# Side-chain swaps in a minibinder against an ArsR-type protein

The target was a bacterial HTH arsR-type domain-containing protein.

Target sequence: MDTVRFVLVSEMFSAMSHPKRLEIISHIGLSNRGSGELAELTHLSKANVSQHLNVLKARGLVVCEKSGTACRYRLTSSKVLEICDLIRQMILEQMETTSEKRKSLANVTPFVREKKEKA

Starting binder sequence: SKERSLAELEVLRAAMYDFADTMVGNLASSGVFGGDDELAERVLQSLKRKVDRVIESLRQAALSS

Modelled complex:
């Protein structure tokens, strides 16, 4: 087994281990977003969003697609969302196992969402 | 080396712990746990045990190579 792969996996998880970076990932989804849009959606400054996007880009989680002079960011793979959704699902399942409450789990928005035509 | 691989696995465990903590925190902030911090903590500890199982599996594979 190649040991170099553990370091790369660690760096990927570290890049995702920030509440605002998870928000950015979620807002991009299976689509694309400009940094101005992401700043509005996350309530961060454009500078802060750019810093977070740089962290994600450095670890191969997002890519900048040029549109004129602006970047529009998209996830490099739907696997990014699937990893987040698997952990979300594990959290919800564990919550049911450890809780006596039967709270509605259907109210939690998944990370993977189907693209909507002309949303 | 096997010793280097095992050290890197401990770094990976910490990173996966941080990710689980971040995910639980985000769901807690959205109200999923209803403000029950003890429930959120118990769920987090259960996730950490699952991480430990994954790390142990990877450790065994590294020792076998």
């Amino acid at each position: 087994m190649d040991t170099v792969r553990f370091v790369l996996v660690s760096e990927m998880f570290s890049a995702m281990s920030h509440p605002k970076r998870l928000e950015i990932i979620s807002h991009i989804g299976l689509s694309n977003r400009g940094s101005g849009e992401l700043a509005e959606l996350t309530h961060l400054s454009k500078a802060n969003v750019s810093q977070h996007l740089n962290v994600l880009k450095a670890r191969g989680l997002v890519v900048c697609e040029k549109s004129g002079t602006a970047c529009r960011y998209r996830l490099t793979s739907s696997k990014v969302l699937e990893i987040c959704d698997l952990i979300r699902q594990m959290i919800l399942e564990q919550m049911e196992t450890t809780s006596e409450k039967r709270k509605s789990l259907a109210n939690v928005t998944p990370f993977v969402r189907e693209k909507k035509e002309k949303a | 080396s096997k010793e280097r691989s095992l050290a890197e696995l401990e770094v990976l465990r910490a990173a996966m712990y941080d990710f689980a903590d971040t995910m639980v925190g985000n769901l807690a902030s959205s109200g999923v746990f209803g403000g029950d911090d003890e429930l959120a903590e118990r769920v987090l500890q259960s996730l950490k045990r699952k991480v430990d199982r994954v790390i142990e599996s990877l450790r065994q594979a590294a020792l076998s190579s």

Every structure and binding outcome described here was predicted by computer, not measured.

## Step 1: Asn26Arg

Asn26, in the binder's first helix, rested against target Pro19. With arginine there, the design came out level with its parent, the best design so far, and the swap was not kept. The longer side chain reached target Leu22 and Phe111 instead, apparently trading one contact for others of similar worth.

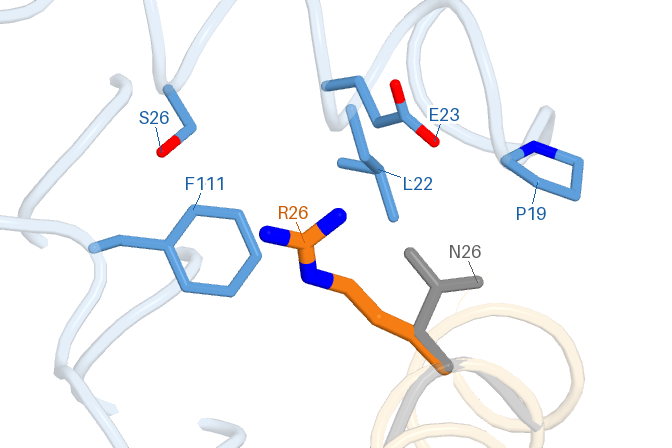
Asn26Arg near target Pro19, Leu22 and Phe111, with the old side chain gray, the new one orange and target residues blue. Each close-up shows one of several predicted models, with close polar atoms joined by dashes; the text goes by what most predictions agree on, which may be fewer bonds.

## Step 2: Phe19Tyr

Binder Phe19, in the first helix, sat among target Phe13, Met16, Ile83, Cys84 and Ile87, and made a backbone hydrogen bond to Ser17. The tyrosine variant came out far behind in the prediction and was dropped. It could not be placed reliably on the target, perhaps because this greasy pocket offered the added hydroxyl neither room nor a partner.

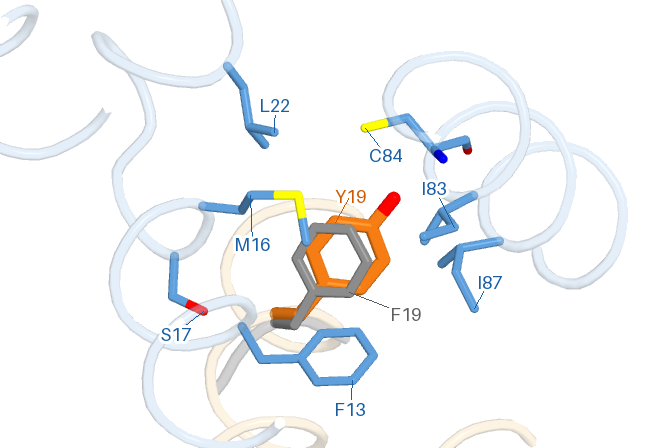
Phe19Tyr laid onto the parent's pose, among target Phe13, Met16, Ile83, Cys84 and Ile87.

## Step 3: Val43Trp

Val43, in the binder's second helix, touched target Ile91, Gln94 and Met95. Swapping it for tryptophan put the design far behind, so valine stayed. No dependable binding arrangement emerged. The bulky indole probably could not fit where a small side chain had let the helices lie close together.

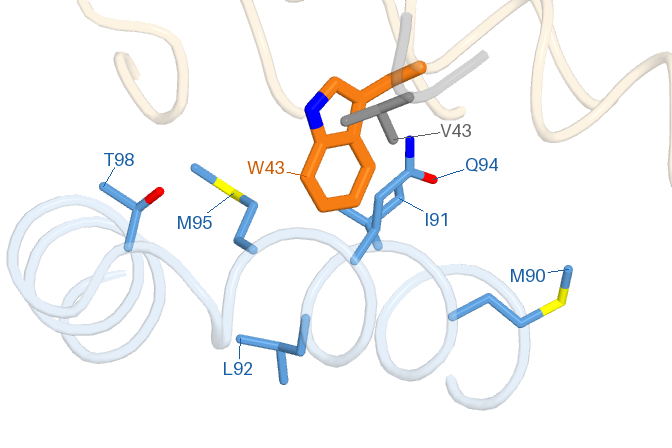
Val43Trp beside target Ile91, Gln94 and Met95.

## Step 4: Arg42Ser

Arg42, in the binder's second helix, only grazed target Thr98. The serine variant came out ahead in the prediction and became the parent. Serine hardly met Thr98 either, but binder Asp36 gained a salt bridge to target Arg102, and binder Lys50 a hydrogen bond to target Gln94. Removing a long, positive side chain may have helped these polar pairs settle.

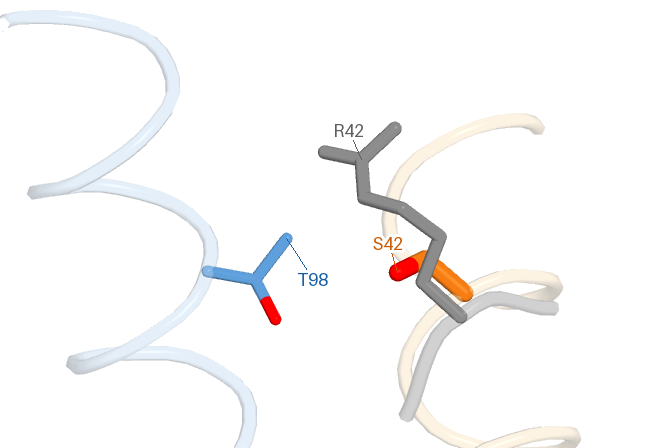
Arg42Ser next to target Thr98.

## Step 5: Leu39Val

Binder Leu39, early in the second helix, lay against target Met95 and Thr98. With valine, the design fell behind the parent and was set aside. Valine touched the same residues, so the contacts did not explain the loss. Its shorter reach or weaker preference for helices may have mattered.

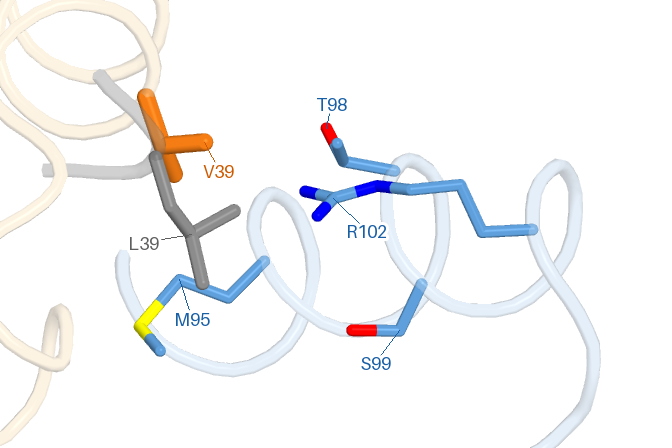
Leu39Val with target Met95, Thr98, Ser99 and Arg102.

## Step 6: Met23Glu

Met23, in the binder's first helix, nestled among target Leu22, Cys84, Ile87 and Arg88. Glutamate here finished far behind in the prediction and was not kept. It formed a salt bridge with Arg88 and still touched Leu22 and Ile87, but lost Cys84, while binder Asp18 picked up target Ser17. The salt bridge likely could not repay the cost of stripping water from a charge in a largely hydrophobic site.

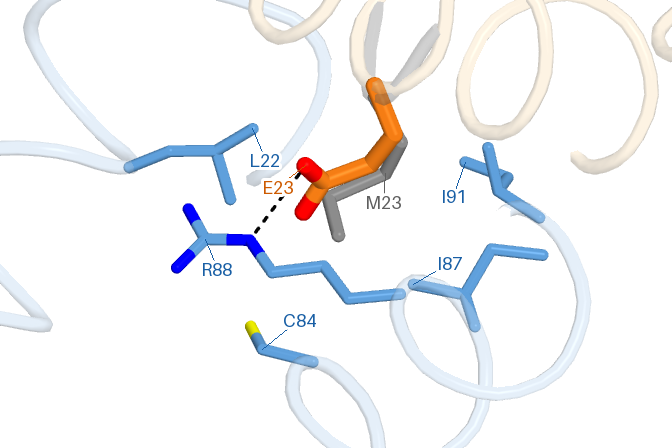
Met23Glu among target Leu22, Cys84, Ile87 and Arg88.

## Step 7: Leu27Ala

Binder Leu27, late in the first helix, leaned on target Arg88 and Ile91. Trimming it to alanine brought the design out far ahead, making it the new parent. Alanine only brushed Ile91, and binder Asn26 lost its contact with target Pro19, so added contacts could not account for the gain. Leucine may have crowded this spot and kept the surrounding interface from seating comfortably.

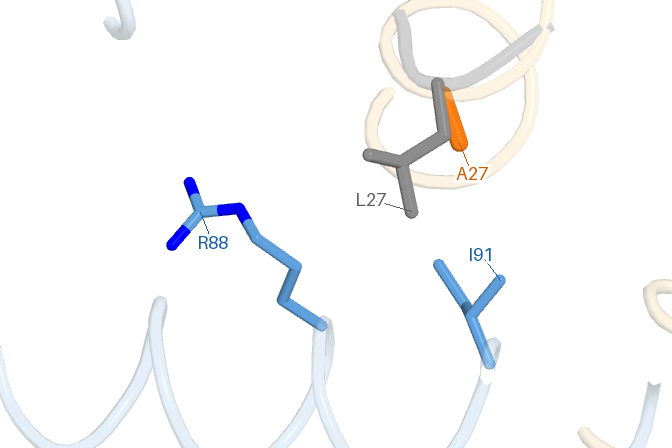
Leu27Ala facing target Arg88 and Ile91.

## Step 8: Val32Leu

Val32, in the loop between the binder's helices, touched target Met95. The leucine variant ran about even with the parent, which stayed in place. Leucine kept Met95 and also reached target Leu92, suggesting that the loop had room for more hydrophobic bulk but little to gain from it.

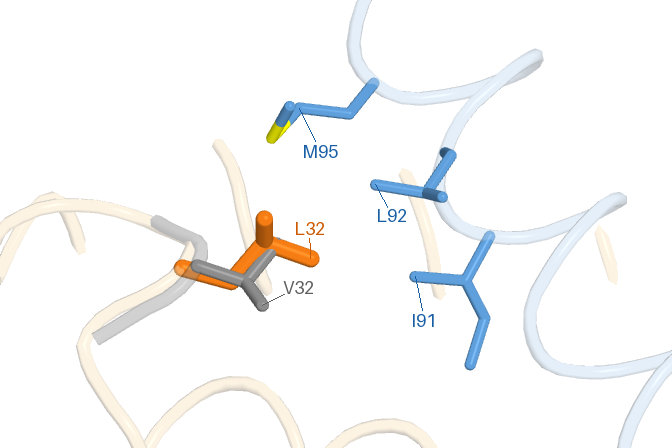
Val32Leu near target Ile91, Leu92 and Met95.

## Step 9: Ala20Val/Asp21Ala/Ala62Val

Ala20 and Asp21 lay in the binder's first helix and Ala62 near the end of its second, none in lasting contact with the target. Together the swaps came out ahead in the prediction, and all were carried forward.

Val62 now met target Phe6, Val20 skimmed target Ile87, and Ala21 still had no regular partner. Binder Thr22 gained target Leu22, binder Leu12 lost target Phe6, and binder Arg4 no longer sat near the like charge of target Arg5. Extra hydrophobic contact or alanine's preference for helices could have helped, but no swap was tested alone.

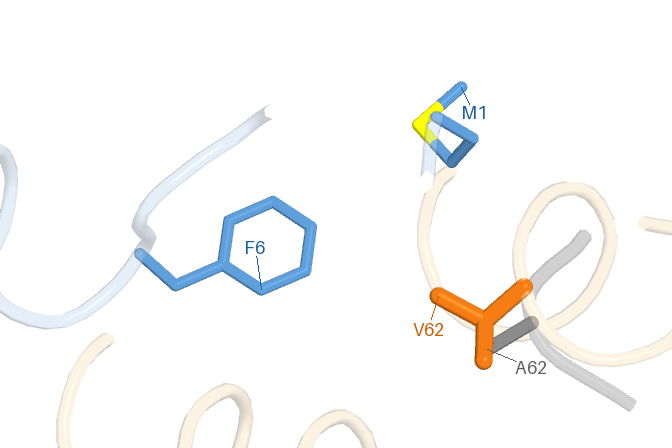
Ala62Val with target Met1 and Phe6.

## Step 10: Leu9Lys

Leu9, early in the binder's first helix, lay against target Phe6. Lysine left the design behind the parent and was discarded. It still touched Phe6, but binder Val62 no longer did, while far away binder Glu38 gained a salt bridge to target Arg102. A charged side chain was probably a poorer neighbor for the aromatic ring.

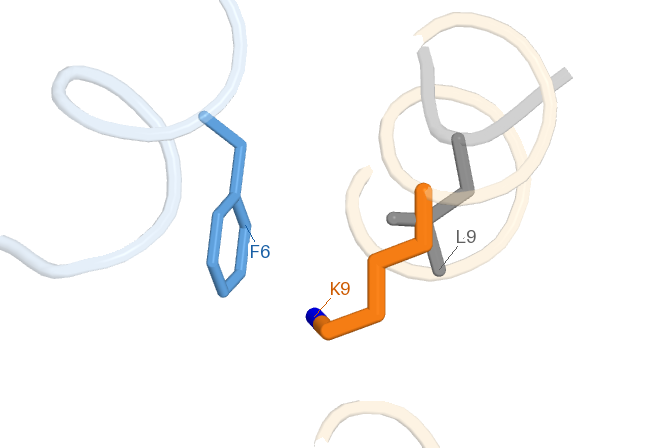
Leu9Lys beside target Phe6.

## Step 11: Ser46Ala

Binder Ser46, in the second helix, touched target Gln94 and hydrogen-bonded to it. The alanine variant came out level in the prediction, and serine was retained. Alanine stayed against Gln94 without the bond. Binder Lys50 also lost its bond to Gln94, and binder Leu58 its contact with target Phe6. These hydrogen bonds seemed to be worth little, perhaps because water could replace them.

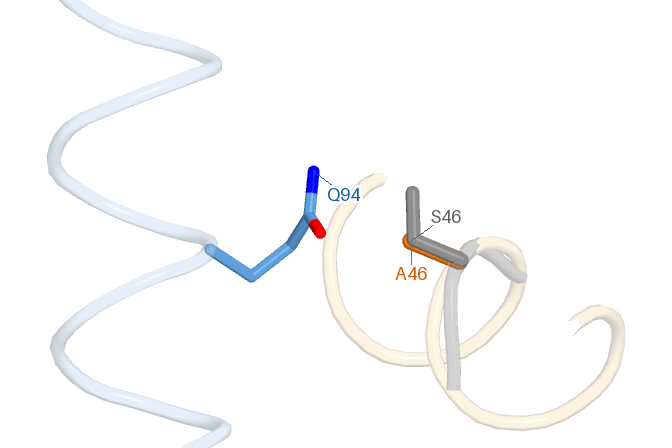
Ser46Ala opposite target Gln94.

## Step 12: Ala15Thr/Met23Asp/Lys50Phe

In the binder's first helix, Ala15 touched target Ser10, and Met23 contacted target Leu22, Cys84, Ile87 and Arg88. In its second, Lys50 lay along target Met90 and hydrogen-bonded to Gln94. The combination came out far behind and was dropped. The prediction gave no trustworthy placement from which to read contacts. Aspartate at position 23 was a plausible culprit, given glutamate's result in step 6, though either other swap could have contributed.

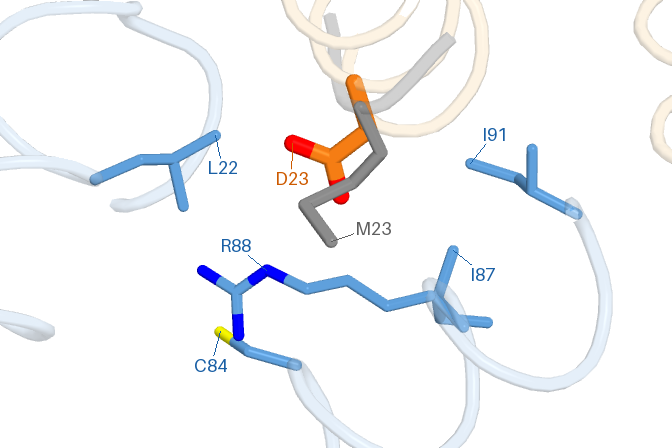
Met23Asp laid onto the parent's pose, near target Leu22, Cys84, Ile87 and Arg88.

## Step 13: Leu12Asn

Binder Leu12, in the first helix, covered target Val9, Ser10 and Phe13, with a backbone hydrogen bond to Ser10. Asparagine sent the design far behind the parent, so leucine remained. The new residue hydrogen-bonded to the target backbone at Phe6 and Ser10 and still touched Val9 and Ser10, but lost Phe13. Polar bonds apparently made a poor substitute for hydrophobic cover of that ring.

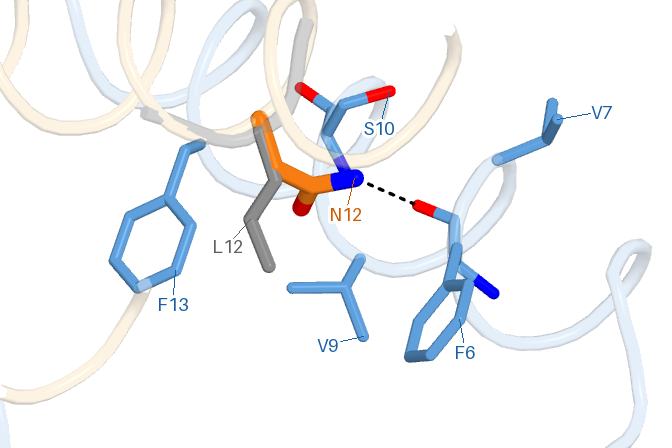
Leu12Asn among target Phe6, Val9, Ser10 and Phe13.

## Step 14: Ser46Tyr

Binder Ser46, the hydrogen-bond partner of target Gln94, was next swapped for tyrosine. The variant came out neither ahead nor behind and was not adopted. Tyrosine rested on Gln94 without bonding to it, the binder's Lys50 and Leu58 lost the same interactions as in step 11, and binder Glu8 gained target Thr3. With both alanine and tyrosine tolerated, position 46 probably lay at an open edge of the interface.

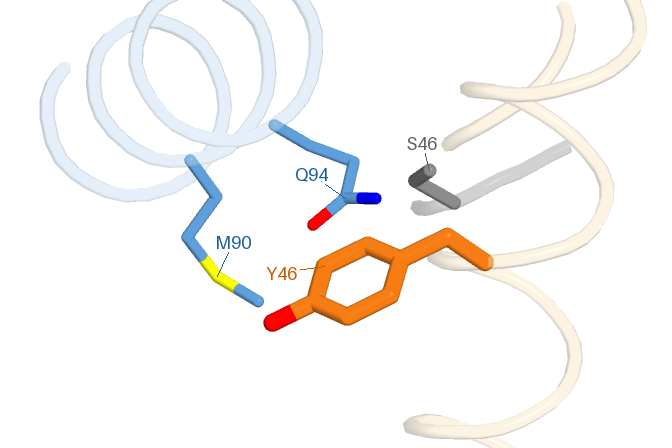
Ser46Tyr near target Met90 and Gln94.

## Step 15: Glu8Asp/Leu12Ala/Leu39Lys

On the binder's first helix, Glu8 touched target Phe6 and Val7, and Leu12 met target Val9, Ser10 and Phe13. On its second, Leu39 contacted target Met95 and Thr98. These swaps together came out behind in the prediction, and none was kept.

Asp8 touched target Thr3 and Val7, Ala12 retained only the backbone bond to Ser10, and Lys39 kept leucine's partners. Binder Ser5 gained a hydrogen bond to target Thr3, while binder Val43 lost target Met95 and binder Lys50 its bond to target Gln94. Losing the hydrophobic side chain at position 12 may have hurt, but its share could not be separated.

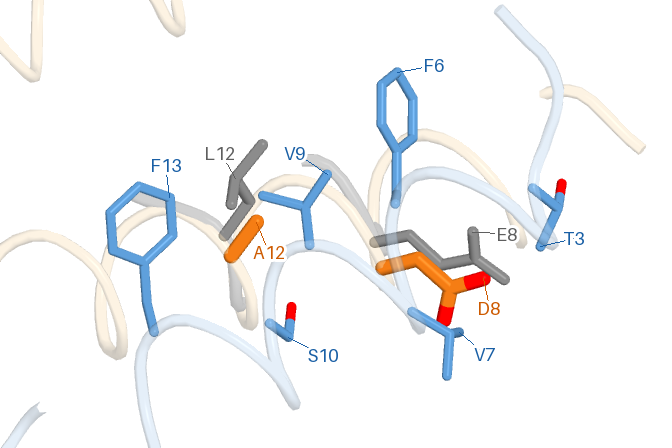
Glu8Asp and Leu12Ala with target Thr3, Phe6, Val7, Val9, Ser10 and Phe13.

## Step 16: Leu47Glu

Leu47, midway along the binder's second helix, pressed against target Met90. The glutamate variant landed far behind the parent and was set aside. The binder shifted on the target, leaving Glu47 in only faint contact with Met90 and Gln94. Binder Thr22 lost target Leu22, and binder Phe33 and Val43 both lost target Ile91. A charge on this hydrophobic face likely disturbed the seating of both helices.

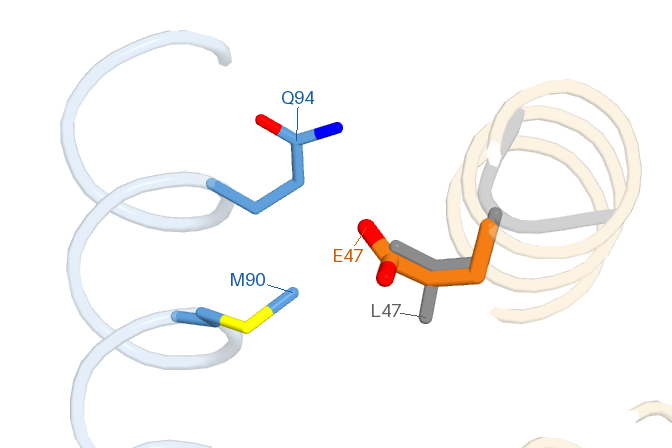
Leu47Glu near target Met90 and Gln94, with the parent laid onto the new pose.

## Step 17: Glu8Val

Binder Glu8, which lay against target Phe6 and Val7, was changed to valine. The design came out far behind in the prediction, and glutamate stayed. Valine kept both partners and added target Thr3, to which binder Ser5 also hydrogen-bonded, while binder Lys50 lost its bond to target Gln94. These contacts did not explain so large a drop. Glutamate's charge or its better fit to a helix may have mattered.

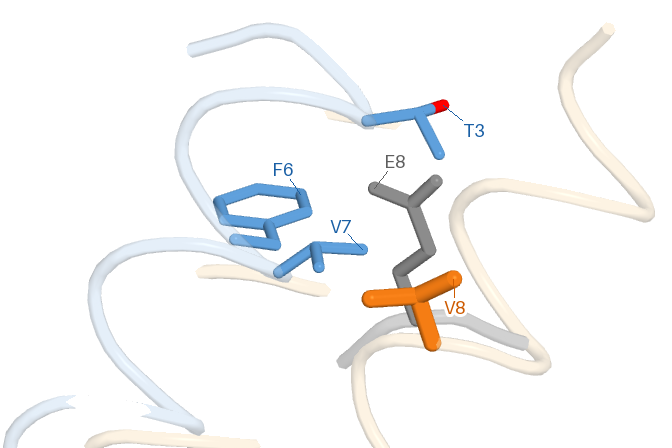
Glu8Val beside target Thr3, Phe6 and Val7.

## The resulting design and what the target wants

The best design overall was the parent from step 9, carrying Ala20Val/Asp21Ala/Leu27Ala/Arg42Ser/Ala62Val. It came out far ahead of the start, with a confidently predicted interface.

Final binder sequence: SKERSLAELEVLRAAMYDFVATMVGNAASSGVFGGDDELAESVLQSLKRKVDRVIESLRQAVLSS

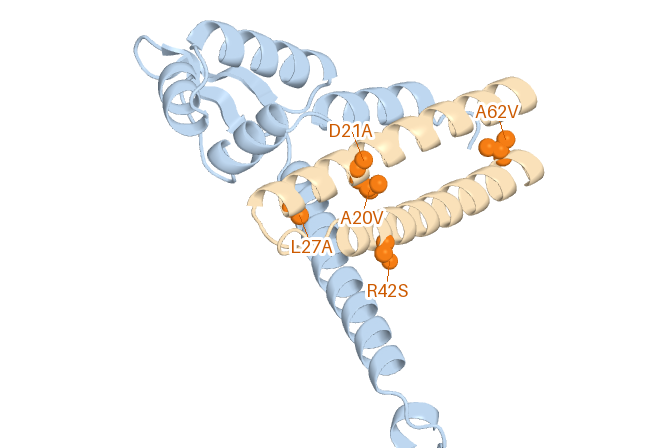
The final complex, with the target pale blue, the binder pale orange and side chains that differ from the start as orange spheres.

The predictions favored a largely hydrophobic binder face. On the first helix, that meant leucines at 9 and 12 against target Phe6 and Phe13, phenylalanine at 19 among target Phe13, Met16, Ile83 and Ile87, and methionine at 23 beside target Leu22 and Cys84. On the second, binder Leu39, Val43 and Leu47 lined the target helix from Met90 to Thr98.

They also favored alanine over leucine at binder position 27, serine over arginine at 42, and glutamate over valine at 8. Val20, Ala21 and Val62 were supported only as a group, while positions 32 and 46 tolerated the swaps tried.

The changes to avoid, by these predictions, were a hydroxyl on binder Phe19, great bulk at 43, valine at 39, and charged or polar side chains at 9, 12, 23 and 47, even where they offered a new salt bridge or hydrogen bond.